# Reading an Antibody Interface on an LprI Family Protein

The surface in question is a patch of helices edged by loops, mixing greasy side chains with several acidic ones. It belongs to a lysozyme inhibitor LprI family protein from Bacillus, and the sequence shown may be one domain of it. The binder is an antibody Fv with two chains, VH and VL, each numbered sequentially. Structures and outcomes alike are computed: every change in binding below is a prediction, not a measurement.

Target: MSSLEKQEKHSENTVTTVDIRAEINNNYQLWDNKLNEIYRVLKNNMPANAFETLKSKQIAWIKAKESRVQAIINDPNNGTMALIEADEASYTMTKERCYELVNSYMN

Starting design: VH: QVQLQESGPGLVKPSETLSLTCAVSGHSISRGGFWGWIRQPPGRGLEWIGSISYFGRKFTNPSLKSRATISVDTSKNQFSLKLNSVTAADTAVYYCARIGGDDSGIQYWGQGTLVTVSS VL: DIQLTQSPSFLSASVGDRVTIICRASQGISSALAWYQQKPGKAPKLLIYAASSLQSGVPSRFSGSGSGTEFTLTISSLQPEDFATYYCQQNYTARYTFGQGTKVEIK

In the starting model, VH D102 and D103 hydrogen-bond to target T80, VH R57 forms salt bridges with target E23 and E88, and VL R95 hydrogen-bonds to the backbone of target E12. Each mutant is built on the best design so far.

## 1. VH F34→Q with VH G101→H

How does swapping VH F34→Q and G101→H together look for binding?

Poor: predicted binding deteriorates, and the start remains the best design so far. F34 packs against target M81, while G101 only grazes T80 and M81. Neither new side chain is placed dependably, so the contacts cannot explain the loss. Polar Q34 may suit greasy M81 less well, but the two swaps cannot be separated.

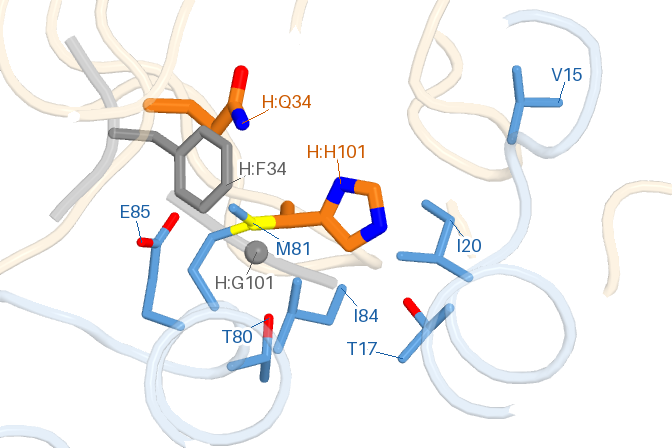
VH F34→Q and G101→H near target T80, M81 and I84, with old side chains gray, new ones orange and target residues blue. Dashes in these pictures mark polar contacts in a single prediction; some don't hold up in repeat predictions, and the text doesn't count them.

## 2. VH S104→R

What is the binding consequence of the VH S104→R mutant?

Enhanced binding is predicted, so R104 is carried forward. S104 has no steady contact with the target. The R104 side chain hydrogen-bonds to the backbone of target P76 and packs on G79, probably because it is long enough to reach them. D102 also gains a hydrogen bond to target T17, while R98 gives up its packing on N77.

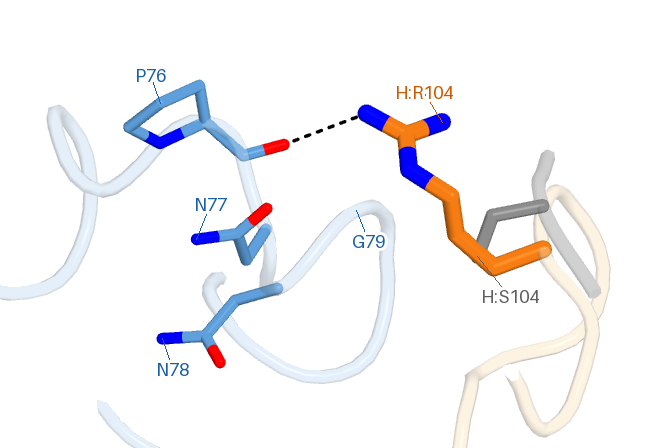
VH S104→R beside target P76, N77, N78 and G79.

## 3. VH I99→L with VH G101→T

Is the mutant carrying VH I99→L and G101→T a poorer binder than the best design so far?

Yes, a much poorer one by prediction, and neither swap is kept. I99 lightly touches target M81, and G101 brushes N78, T80 and M81. The model gives no reliable position for L99 or T101, so the cause stays open. I99→L is a mild change between greasy side chains, whereas G101→T adds bulk where there was none, but the pair does not show which matters.

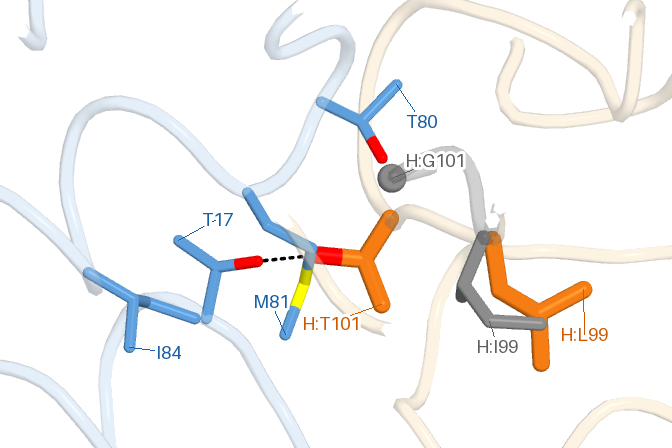
VH I99→L and G101→T near target T17, T80, M81 and I84.

## 4. VH G101→Y

Honestly, is VH G101→Y bad news for binding?

Yes, predicted binding suffers badly, and G101 stays. This time the swap is alone, so the loss belongs to position 101. Glycine has no side chain and sits lightly against target N78, T80 and M81. Y101 cannot be placed with confidence, but a large ring probably has too little room here.

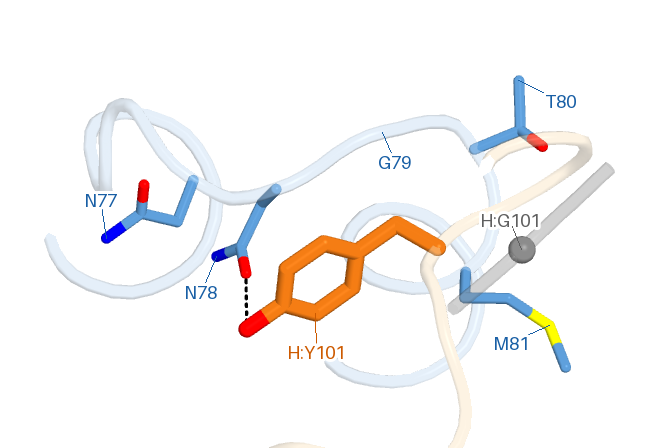
VH G101→Y near target N78, T80 and M81.

## 5. VH G33→I with VL Y92→R

How does combining VH G33→I with VL Y92→R look for binding?

Unremarkable, with predicted binding about unchanged; the best design so far stands. The backbone of G33 hydrogen-bonds to target E85, a bond that I33 loses while packing on N78. In VL, Y92 packs on target T16, but R92 only skims V15, T16 and T17. VH S53 and the backbone of Y54 pick up hydrogen bonds to E85, which may offset the losses.

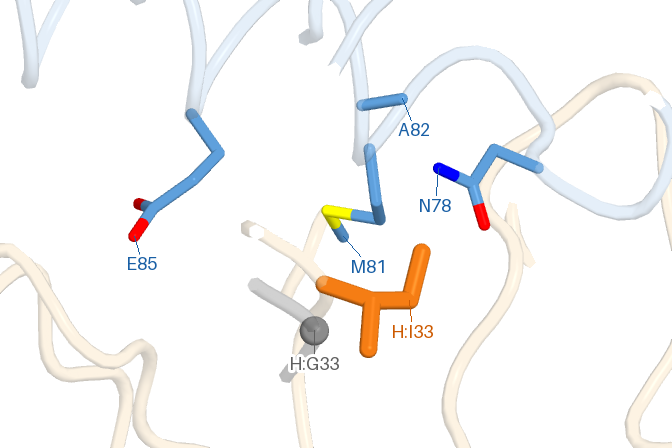
VH G33→I near target N78, M81 and E85.

## 6. VH D103→G

What does the VH D103→G mutant do to binding?

Sharply reduced binding is predicted, and D103 is retained. Its side chain hydrogen-bonds to T80, including the backbone there, and it packs on G79 and T80. G103 has no trustworthy modelled position, but glycine lacks any side chain to make those bonds, which is the likely reason for the loss.

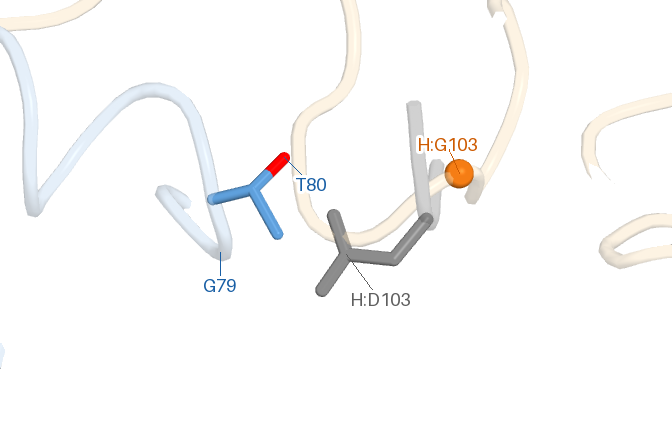
VH D103→G beside target G79 and T80.

## 7. VL R95→T

Is the VL R95→T mutant a poorer binder than the best design so far?

Yes, poorer by prediction, so R95 stays. The R95 side chain hydrogen-bonds to the backbone of target E12 and packs on V15; T95 merely brushes V15. The shorter side chain probably cannot reach as far. VH contacts slip too: R57 loses its salt bridge with E23, and D102 its hydrogen bond to T17. New packing of S53 on E85 does not make up for this.

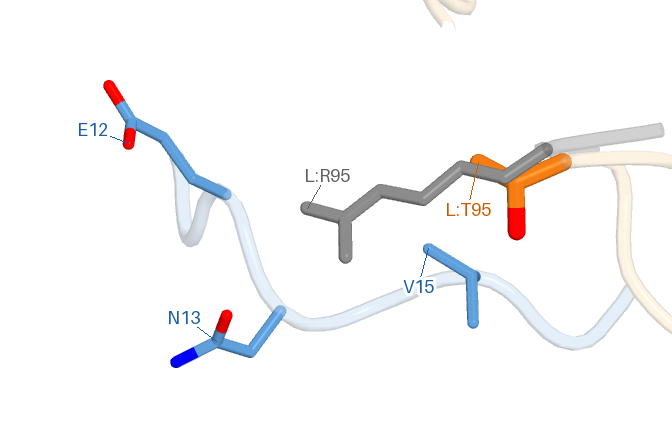
VL R95→T near target E12, N13 and V15.

## 8. VH S53→Y with VH D103→Y

Are VH S53→Y and D103→Y, taken together, bad news for binding?

Yes, predicted binding falls steeply, and both swaps are dropped. S53 makes only a light contact with target E85, whereas D103 holds T80 by hydrogen bonds. Neither tyrosine is positioned convincingly. Trading a small, charged side chain for a bulky, uncharged one at 103 is a plausible cause, though S53→Y may contribute.

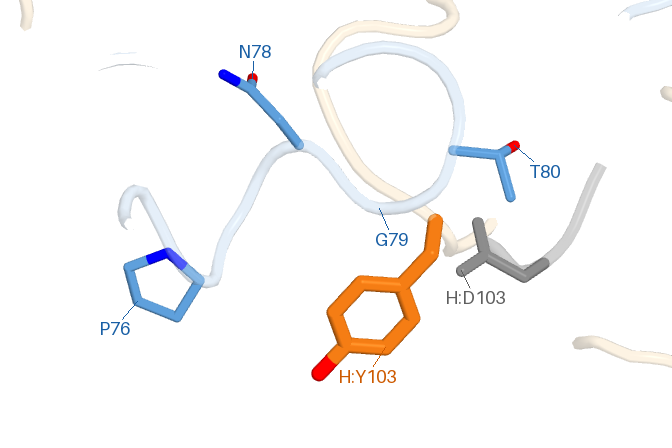
VH D103→Y, laid onto the earlier design's pose, near target P76, N78, G79 and T80.

## 9. VH S53→T with VH Y108→R

How does the pairing of VH S53→T and Y108→R look for binding?

Poor: predicted binding drops, and the best design so far is unchanged. T53 actually packs more firmly on target E85 than S53 does, and position 108 has no steady target contact before or after. The losses lie elsewhere: F34 no longer packs on I84, and D102 loses its hydrogen bond to T17. Why these swaps would cause that is unclear.

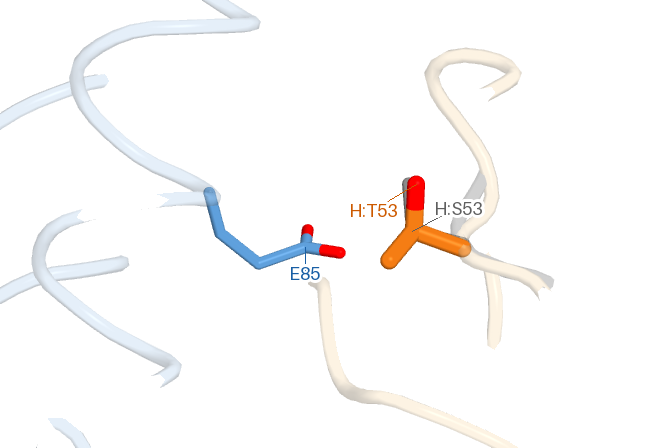
VH S53→T beside target E85.

## 10. VH H27→D with VH S53→A

What is the binding consequence of making VH H27→D and S53→A together?

Reduced binding is predicted, and neither swap is adopted. H27 lightly touches target D75; D27 puts a second negative charge close by, so repulsion is a reasonable suspect. A53 keeps the same faint touch on E85 that S53 has. Still, the pair does not isolate either effect.

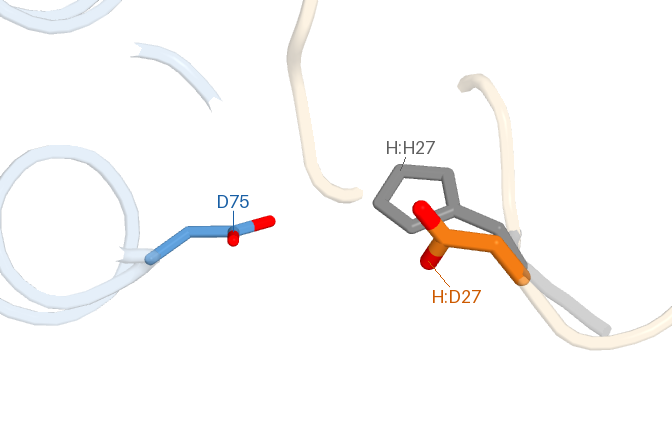
VH H27→D near target D75.

## 11. VH F59→Y with VH R104→G

Is the mutant with VH F59→Y and R104→G a poorer binder than the best design so far?

Yes, far poorer by prediction, so F59 and R104 both remain. F59 packs on target I20; R104 hydrogen-bonds to the backbone of P76 and packs on G79. The replacements lack a dependable pose. Glycine cannot supply the arginine's side-chain contacts, which may explain part of the fall, but F59→Y is not ruled out.

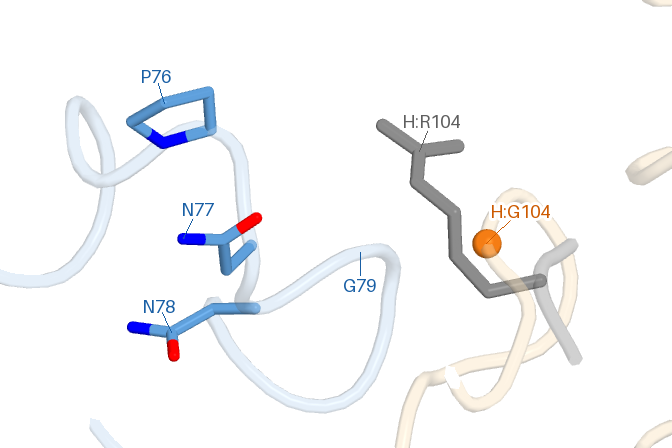
VH R104→G near target P76, N77, N78 and G79.

## 12. VH D103→N with VL R95→L

Is it bad news for binding to swap VH D103→N and VL R95→L at once?

Yes, a large predicted loss, and both original residues stay. N103 is close in size to aspartate but uncharged, while L95 gives up arginine's charge and hydrogen-bonding ability. D103's bonds to target T80 and R95's bond to the backbone of E12 are both at stake. Neither new side chain is confidently placed, so the blame cannot be divided.

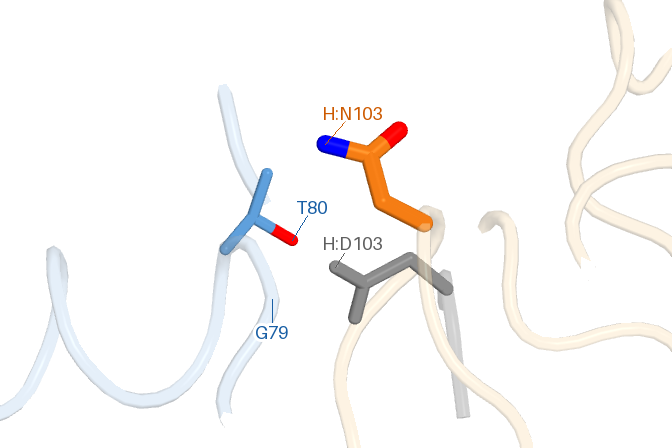
VH D103→N beside target G79 and T80.

## 13. VH F59→H

How does VH F59→H look for binding?

Unremarkable: predicted binding is about the same, and F59 is kept. F59 packs on target I20, whereas H59 only lightly meets T14 and I20. Meanwhile R57 begins to pack on I20, which may compensate. Histidine is still aromatic, though more polar.

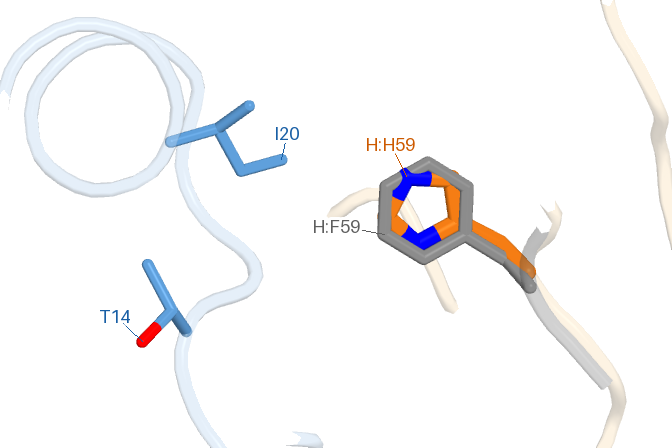
VH F59→H near target T14 and I20.

## 14. VH R31→D with VH D103→K

What happens to binding when VH R31→D and D103→K are combined?

Binding is predicted to be greatly reduced, and the best design so far holds. R31 only grazes target R68 and I72, while D103 is bonded to T80. D103→K reverses the charge and lengthens the side chain, a likely problem at this spot. With no reliable pose for either new residue, R31→D may share the blame.

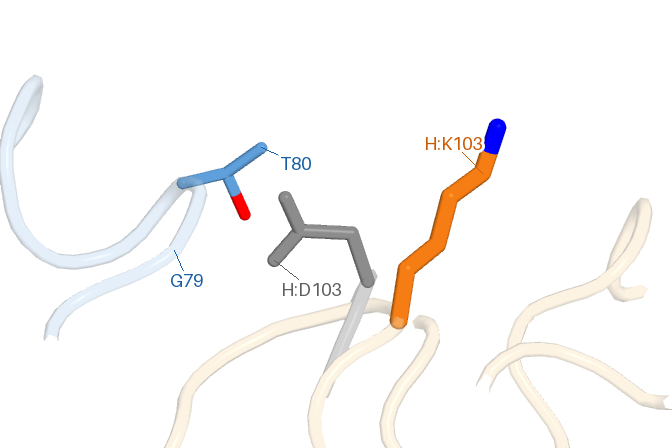
VH D103→K beside target G79 and T80.

## 15. VH G33→Y with VH D103→E

Is the VH G33→Y and D103→E mutant a poorer binder than the best design so far?

Yes, much poorer by prediction, so neither swap is kept. E103 preserves the negative charge but is longer than D103, which may spoil the fit against target T80. Y33 adds a large ring where G33's backbone hydrogen-bonds to E85. Both are modelled without confidence, and their effects cannot be told apart.

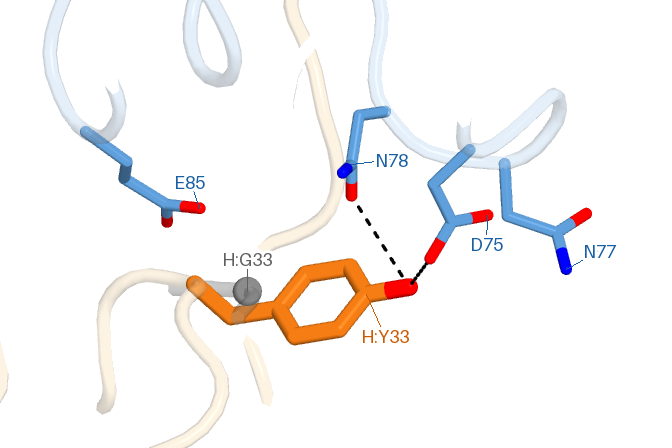
VH G33→Y near target D75, N77, N78 and E85.

## 16. VH R31→N with VL A94→Y

Is the combination of VH R31→N and VL A94→Y bad news for binding?

No, good news: predicted binding rises, and both swaps are carried forward. Y94 keeps the backbone hydrogen bond with target V15 and adds packing on I20, M81 and I84, a greasy cluster that suits an aromatic ring. N31 has no steady contact, where R31 had only a light one. Some VH contacts disappear, including S30's backbone hydrogen bond to R68. Y94 is the likelier source of the gain, but the pair leaves that unproven.

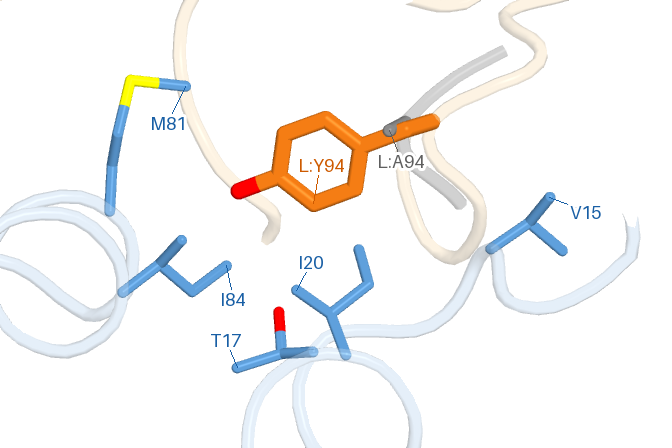
VL A94→Y near target V15, I20, M81 and I84.

## The resulting design

The overall best design carries VH R31→N, VH S104→R and VL A94→Y. Its binding is predicted to be far better than the start's, with moderate confidence in the modelled interface.

Final design: VH: QVQLQESGPGLVKPSETLSLTCAVSGHSISNGGFWGWIRQPPGRGLEWIGSISYFGRKFTNPSLKSRATISVDTSKNQFSLKLNSVTAADTAVYYCARIGGDDRGIQYWGQGTLVTVSS VL: DIQLTQSPSFLSASVGDRVTIICRASQGISSALAWYQQKPGKAPKLLIYAASSLQSGVPSRFSGSGSGTEFTLTISSLQPEDFATYYCQQNYTYRYTFGQGTKVEIK

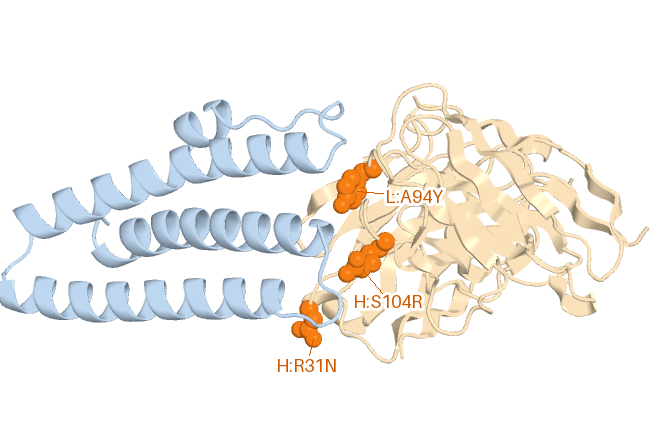
The whole final complex, with the target pale blue, the binder pale orange and the side chains that differ from the start shown as orange spheres.

## What this target wants from a binder

The predictions favor a short, negatively charged side chain at VH 103, facing target T80. Losing it to glycine alone is costly, and N, E, K and Y all appear in badly weakened pairs. VH 101 favors glycine: tyrosine alone is harmful, and H and T fare poorly in company. At VH 104, a long arginine that reaches P76 and G79 is favored over serine.

In VL, position 95 favors arginine, which reaches E12 and V15; threonine alone is worse. An aromatic residue at 94 looks well matched to I20, M81 and I84, though its benefit was seen only alongside VH R31→N. VH 59 is more forgiving, since histidine serves about as well as phenylalanine.

VH R57 and K65 set positive charges against acidic E23, E88 and E12. That pairing makes chemical sense, but neither residue was varied. The predictions advise against bulk at VH 101 and against losing, reversing or lengthening the acid at VH 103. More tentatively, they caution against new negative charge near target D75 and against changing VH S53, where every swap tried sat in a weakened pair.